The target is a DUF952 domain-containing protein from Hirschia, and the sequence used here may be one domain of it. Its binding site spans helices, strands and an acidic loop.

Target sequence: MIVGQNVIMENRLLFKILDATAWQAAIAGELVQAPVDIADGYVHFSTAFQVQETLDKWFQGEEEAVLIAFDANAFGDQLKWEVSRGNDKFPHVYGEVRANQAIKVWYMDIGPSGAPQAPDDALKFELPE

Starting design, a 63-residue minibinder: QSPLEVARELPEEAKEEVKNMSEEEIEERIEEIEEEYADNDIILASFMTSPAFRIVLRRRRKQ

Modelled complex:
Amino acid sequence: MIVGQNVIMENRLLFKILDATAWQAAIAGELVQAPVDIADGYVHFSTAFQVQETLDKWFQGEEEAVLIAFDANAFGDQLKWEVSRGNDKFPHVYGEVRANQAIKVWYMDIGPSGAPQAPDDALKFELPE
Amino acid sequence: QSPLEVARELPEEAKEEVKNMSEEEIEERIEEIEEEYADNDIILASFMTSPAFRIVLRRRRKQ
Repeated sequence: MIVGQNVIMENRLLFKILDATAWQAAIAGELVQAPVDIADGYVHFSTAFQVQETLDKWFQGEEEAVLIAFDANAFGDQLKWEVSRGNDKFPHVYGEVRANQAIKVWYMDIGPSGAPQAPDDALKFELPE
Repeated sequence: QSPLEVARELPEEAKEEVKNMSEEEIEERIEEIEEEYADNDIILASFMTSPAFRIVLRRRRKQ
């Protein structure tokens, strides 16, 4: 246990990946959501360690994607960590997510995999005190 | 005016603005926006995903 709160906050940041259409809708006042979120009934997020695999699997060729950081504490009991692929737990939010909750946004270029590449500063991003 | 309000409004203004621009003029406008909003991530992400600039941005990436 580390003095302070660092250990319980290692997943304090949740990342959402949106294509251009979904991001434009969110800044226009609609919910932050992808079609899969609508279909599943909850918003899919990634941890920093899960982002690039998700991009590589589902966002091949997507030239206009954004990566958005959210504070996990904003979601309270709506945040659930549920097993999905490969026995890993993924953060799911059973509730509404809105653009005004975003902490930081990065637009992404296509990387060597053919999918968008998460910027190093996004993966190393930490919440201000 | 908050960065989110700017991010919402500027792409709509750009959409009207580019209707009478050449591709070269649109590229110059994109460069101006990149410089002007270099420190405003939400605003930049809004522009870089805007339909108004989509064709020109895709052509820049291919070059």

All structures and outcomes here came from prediction, and no binding was measured.

At the start, the binder's first helix lay against the target's Ile27, Ala28, Ala99 and Asn100. Its third helix reached the target's Ala20, Trp23 and Gln24 and the strand bearing Lys104, Val105 and Tyr107, while its fourth faced the target's Glu63 and Glu64. Every change below was made in the binder.

Trial 1 combined Ala7 to Gly with Arg58 to Lys. Ala7, in the first helix, had grazed the target's Ile27, and Arg58, in the fourth, had formed salt bridges with the target's Glu63 and Glu64. The pair left the predicted hold far looser than that of the starting design. No reliable pose emerged. Glycine can destabilize a helix and lysine offers fewer hydrogen bonds than arginine, so either could have been responsible.

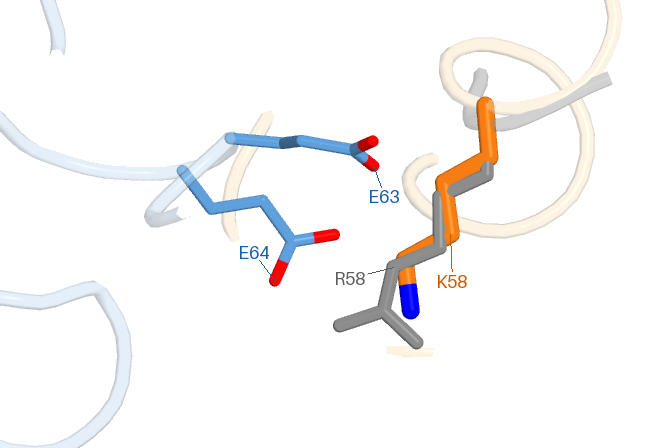
Arg58 to Lys, overlaid on the earlier pose near the target's Glu63 and Glu64, with the old side chain gray, the new one orange and target residues blue. In every panel, a dashed line is a polar contact in that particular model; the description keeps to bonds found in a majority of the models.

Trial 2 changed Arg61 to Leu in the fourth helix, where the arginine had hydrogen-bonded to the backbone of the target's Glu63. Carrying leucine, the binder formed a much weaker predicted interaction and could not be placed with confidence. Leucine's side chain cannot donate that bond, which may explain the loss.

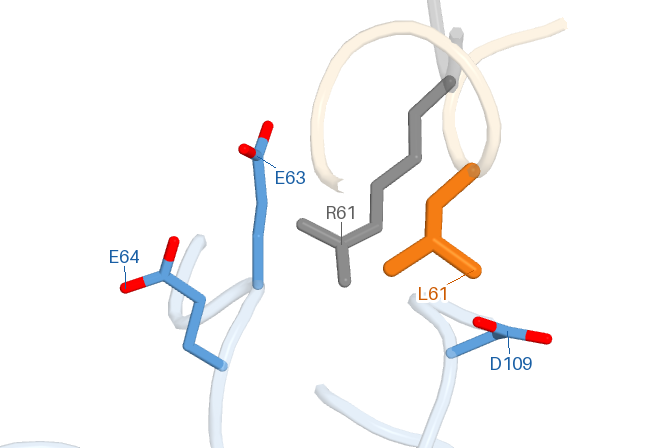
Arg61 to Leu, overlaid on the earlier pose near the target's Glu63, Glu64 and Asp109.

Trial 3 paired Arg8 to Trp with Leu44 to Phe. Arg8 had bonded to the backbone of the target's Ile27 and rested on its Ala28, while Leu44, in the third helix, had brushed its Tyr107. The modelled complex bound far less tightly than the running best. Its arrangement was uncertain, and either aromatic ring might have crowded the interface.

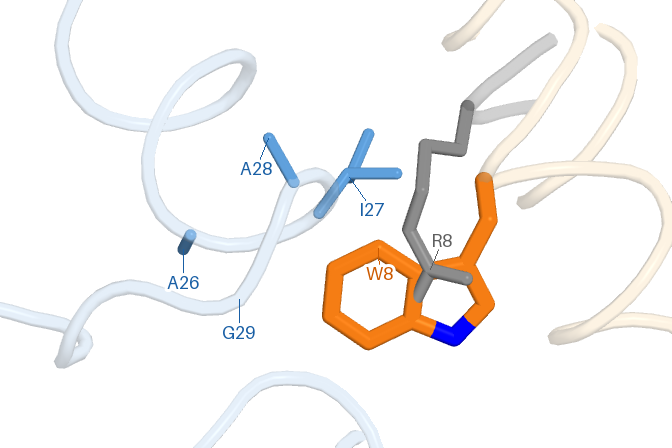
Arg8 to Trp near the target's Ile27, Ala28 and Gly29.

Trial 4 tested Pro11 to Asn, at a first-helix position that had only skimmed the target's Gln24. The prediction was enhanced binding, and this became the running best. Asn11 hydrogen-bonded to Gln24, and the binder's Ser46, Thr49 and Pro51 gained contacts with the target's Trp23, Tyr107 and Gln24, respectively. An amide probably suited the neighboring glutamine better than proline's nonpolar ring did.

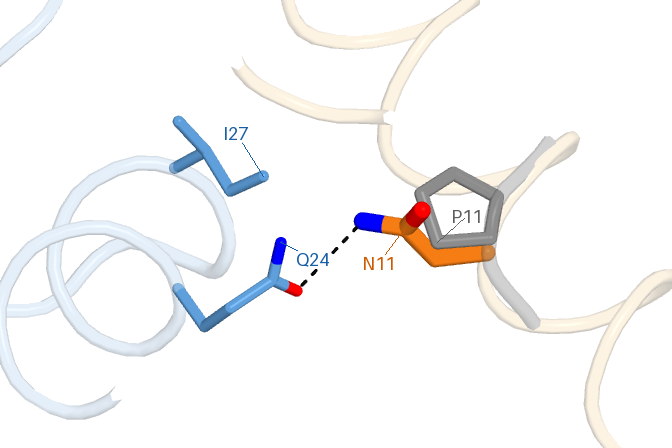
Pro11 to Asn near the target's Gln24 and Ile27.

Trial 5 changed Ser46 to His in the third helix. Serine had hydrogen-bonded to the target's Trp23 and, through its backbone, to the target's Gln24. Histidine was expected to leave the binder binding much less tightly. No dependable pose was found, perhaps because the ring was too large for so close an approach.

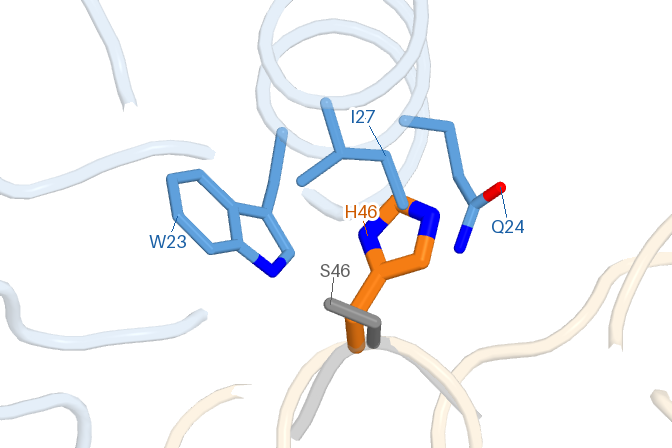
Ser46 to His, overlaid on the earlier pose near the target's Trp23, Gln24 and Ile27.

Trial 6 changed Arg54 to His in the fourth helix, where arginine had lain against the target's Glu64 in a salt bridge. This left the predicted hold looser. His54 made a hydrogen bond to Glu64, but the binder's Arg58 lost its bridge to that residue and Thr49 left the target's Trp23. A short, mostly neutral side chain was likely a poorer partner for glutamate.

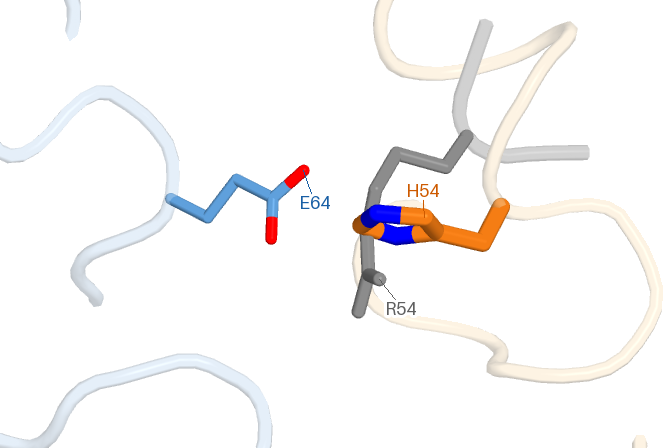
Arg54 to His near the target's Glu64.

Trial 7 changed Arg58 to Phe, at the position that had bridged the target's Glu63 and Glu64. With phenylalanine, the computed interaction was weaker than that of the running best. The ring rested on Glu63, and the binder's Thr49 traded packing on the target's Trp23 for packing on its Gln24. Nonpolar contact apparently could not replace two charge pairs.

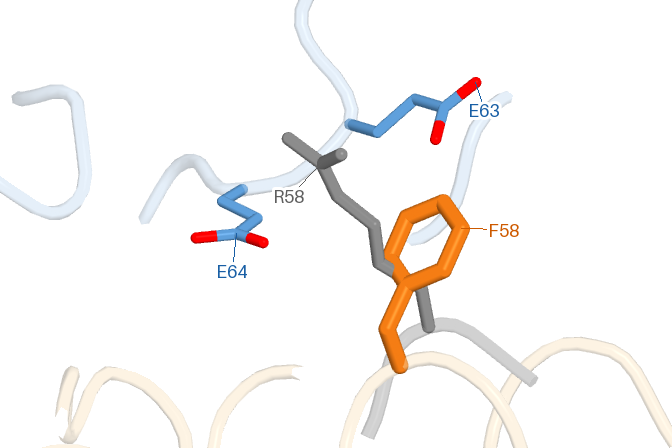
Arg58 to Phe near the target's Glu63 and Glu64.

Trial 8 changed Thr49 to Ala in the third helix. Threonine had nestled against the target's Ala20, Trp23 and Tyr107 and bonded to its Gln24 through both side chain and backbone. The resulting complex was predicted to bind less tightly. Alanine kept only Ala20 and Tyr107, and the binder's Arg8 and Asp41 lost their bonds to the target's backbone. Threonine's hydroxyl and methyl groups may have helped seat the whole binder.

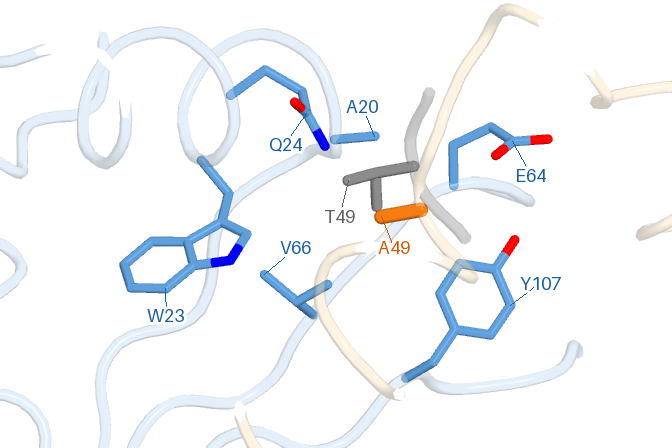
Thr49 to Ala near the target's Ala20, Trp23, Gln24 and Tyr107.

Trial 9 tried Arg61 to Met. In the running best, this arginine lay against the target's Tyr107 and hydrogen-bonded to it. The prediction was sharply reduced binding, with no trustworthy pose. Methionine is long and flexible too, so reach alone seemed insufficient.

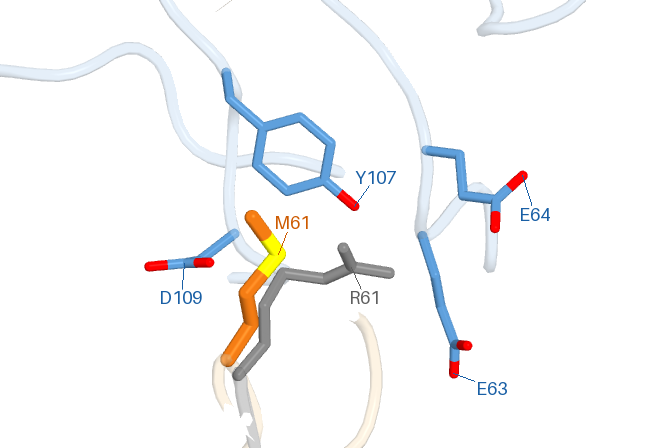
Arg61 to Met near the target's Glu63, Glu64, Tyr107 and Asp109.

Trial 10 changed Arg61 to Glu, replacing the same partner of the target's Tyr107. This was expected to leave the binder binding far less tightly. The pose was again unresolved, plausibly because a negative charge now faced an acidic patch.

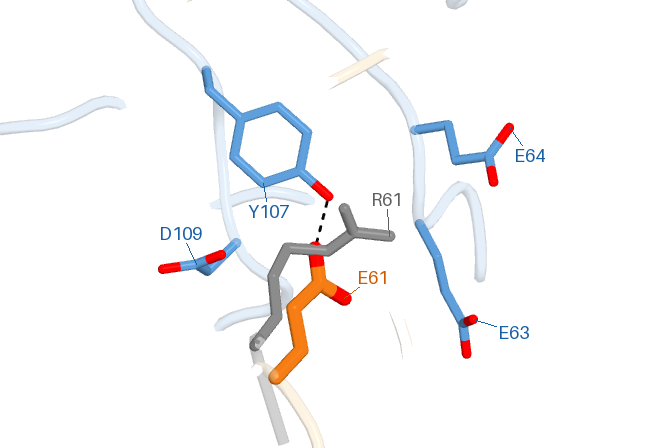
Arg61 to Glu near the target's Glu63, Glu64, Tyr107 and Asp109.

Trial 11 changed Arg61 to Tyr, again at the contact with the target's Tyr107. It left the modelled hold looser. The new ring merely grazed the target's Asp109, suggesting that its hydroxyl could not stand in for arginine's charged tip.

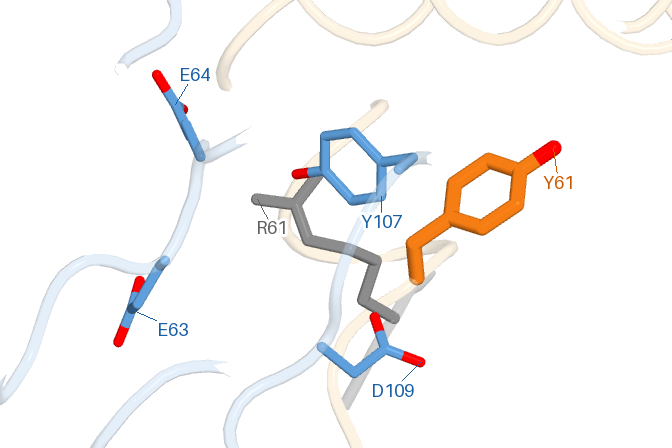
Arg61 to Tyr near the target's Glu63, Glu64, Tyr107 and Asp109.

Trial 12 changed Glu27 to Leu in the binder's second helix, a position with no lasting target contact. Carrying leucine, the binder formed a stronger predicted interaction and became the running best. Leu27 also stayed clear of the target, but the binder's Thr49 now met the target's Glu64, and Arg61 gained a salt bridge to its Glu63. The effect was presumably indirect, through the binder's fold or its reduced negative charge.

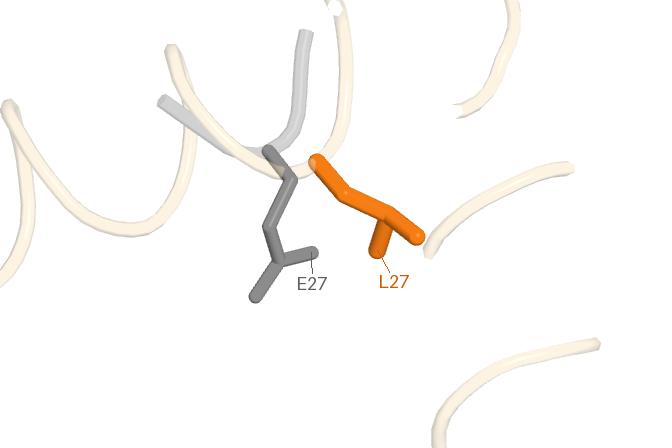
Glu27 to Leu, with no target residue near enough to draw.

Trial 13 changed Arg61 to Ile. By then, the arginine bridged the target's Glu63 and Glu64 and bonded to its Tyr107. The computed complex bound much less tightly than the running best. Isoleucine only leaned on Tyr107, and the binder's Thr49 left Glu64. The lost polar contacts likely outweighed a salt bridge gained between the binder's Asp41 and the target's Lys104.

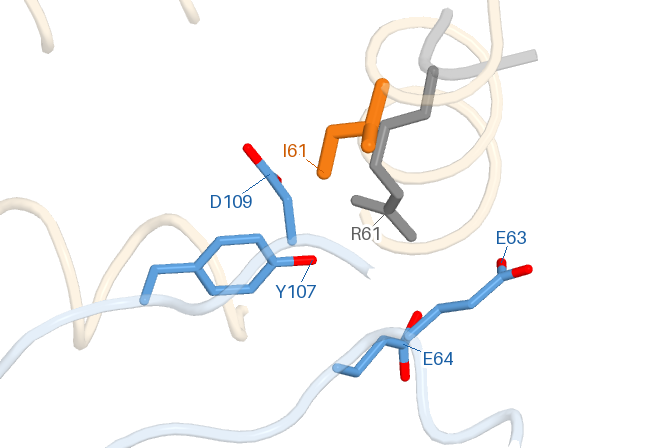
Arg61 to Ile near the target's Glu63, Glu64, Tyr107 and Asp109.

Trial 14 combined Ser50 to Asn with Phe53 to Tyr. Ser50, in a loop, had brushed the target's Gln24, and Phe53, in the fourth helix, had made no persistent contact. The prediction was enhanced binding, so both changes were carried forward. Contacts stayed the same, leaving the gain unexplained and neither change separately credited.

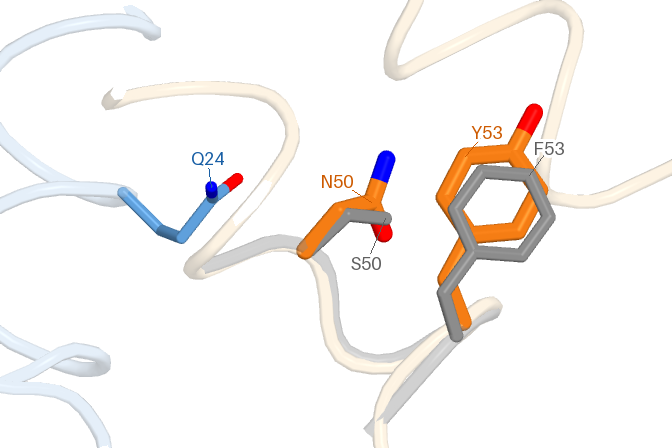
Ser50 to Asn and Phe53 to Tyr, with the target's Gln24.

Trial 15 changed Leu57 to Thr, at a fourth-helix position that had stayed off the target. It was expected to leave the binder binding far less tightly. Thr57 stayed off it too. The binder's Thr49 and Arg61 lost contacts with the target's Glu64, though Arg54 gained a bridge to it and Arg61 settled against the target's Tyr107. Threonine favors helices less than leucine does and may have unsettled this one.

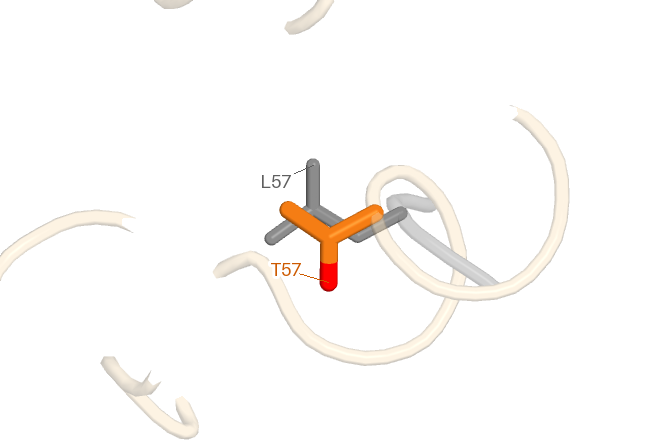
Leu57 to Thr, with no target residue near enough to draw.

Trial 16 changed Phe47 to Val, at a third-helix position without a stable target contact. This left the predicted hold tighter, giving a new running best. Valine made no contact either, and the binder's Ser46 stopped touching the target's Ile27, so the contacts did not account for the improvement.

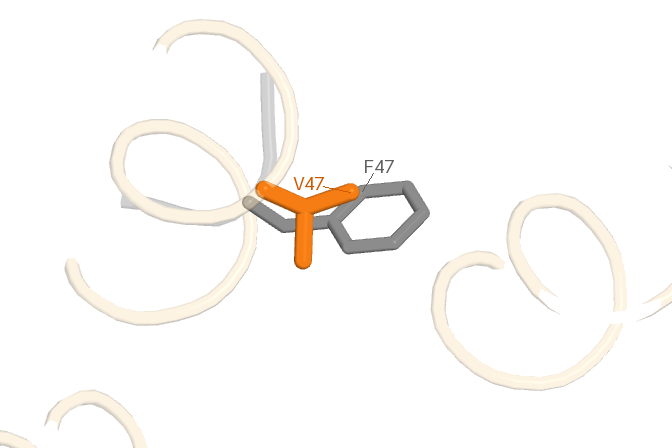
Phe47 to Val, with no target residue near enough to draw.

Trial 17 changed Thr49 to Gln. Threonine had sat against the target's Ala20, Trp23 and Glu64 while bonding to its Gln24. With glutamine, the modelled interaction was far weaker, and no pose was convincing. Together with the alanine result, this suggested a snug space that suited threonine's size.

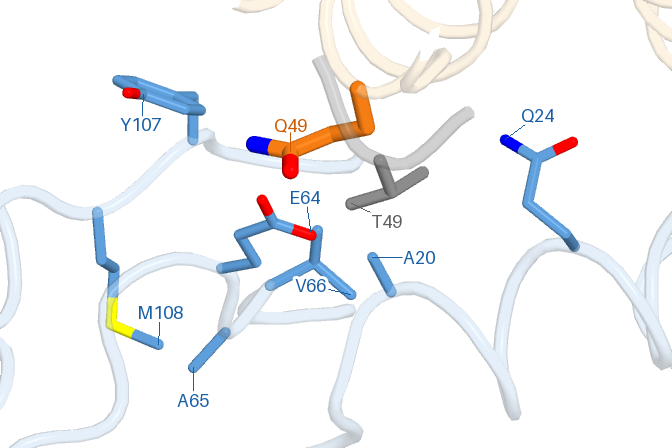
Thr49 to Gln near the target's Ala20, Gln24, Glu64 and Tyr107.

Trial 18 paired Leu4 to Met with Asp41 to Glu. Leu4 had rested on the target's Ala99 and Asn100, while Asp41 had formed a salt bridge with its Lys104 and bonded to its Val105 backbone. The complex was predicted to bind much less tightly. Met4 exchanged Asn100 for the target's Ile27, and Glu41 kept the bridge but lost the backbone bond. Either longer side chain could have disturbed the fit.

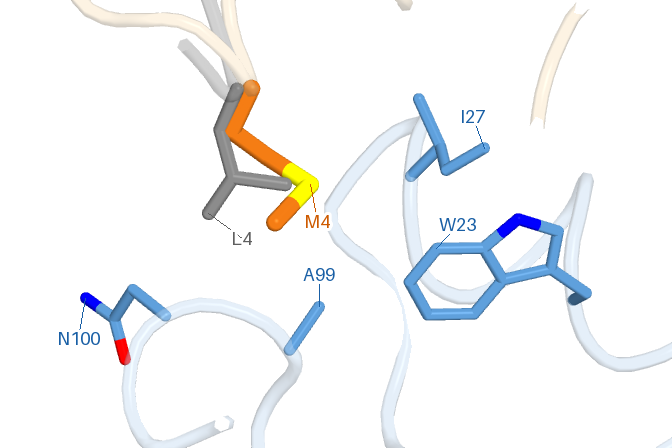
Leu4 to Met near the target's Trp23, Ile27, Ala99 and Asn100.

Trial 19 tested Arg61 to Asn, replacing the partner of the target's Glu63, Glu64 and Tyr107. The prediction was reduced binding. Asparagine hardly reached Tyr107, and the binder's Thr49 traded Glu64 for Tyr107. A short, neutral amide seemed unable to span these partners.

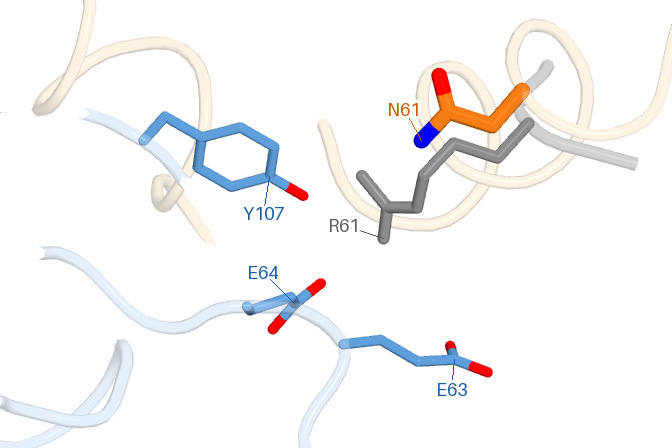
Arg61 to Asn near the target's Glu63, Glu64 and Tyr107.

The best design overall came from trial 16 and carried Pro11 to Asn, Glu27 to Leu, Phe47 to Val, Ser50 to Asn and Phe53 to Tyr. Its interface was modelled with confidence, and its predicted binding was far better than at the start.

Final design: QSPLEVARELNEEAKEEVKNMSEEEILERIEEIEEEYADNDIILASVMTNPAYRIVLRRRRKQ

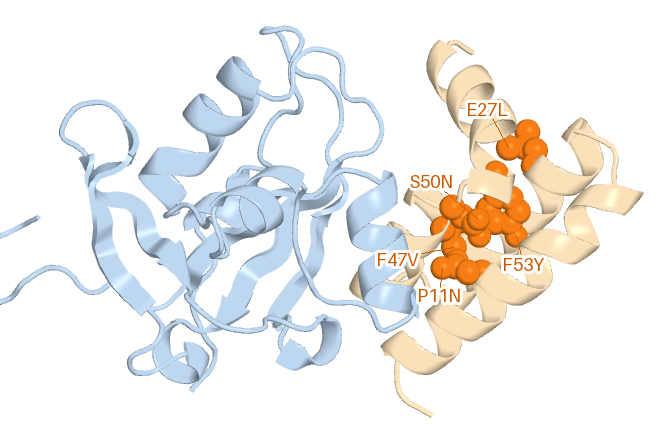
The whole final complex, with the target pale blue, the binder pale orange and side chains that differ from the start as orange spheres.

For this target, the predictions favored long, positive side chains facing its Glu63 and Glu64: arginine at binder positions 54, 58 and especially 61, where every replacement fared worse. Around the target's Trp23 and Gln24, they favored compact polar residues, namely the binder's Asn11, Ser46 and Thr49. The binder's Leu4, Ala45 and Met48 supplied nonpolar packing, and Arg8 and Asp41 bonded to the target's backbone, though none of these was tested alone. Away from direct contact, the predictions favored leucine at binder positions 27 and 57 and valine at 47. They argued against neutral or acidic replacements facing the acidic loop, added bulk at binder positions 46 and 49, and trimming Thr49 to alanine.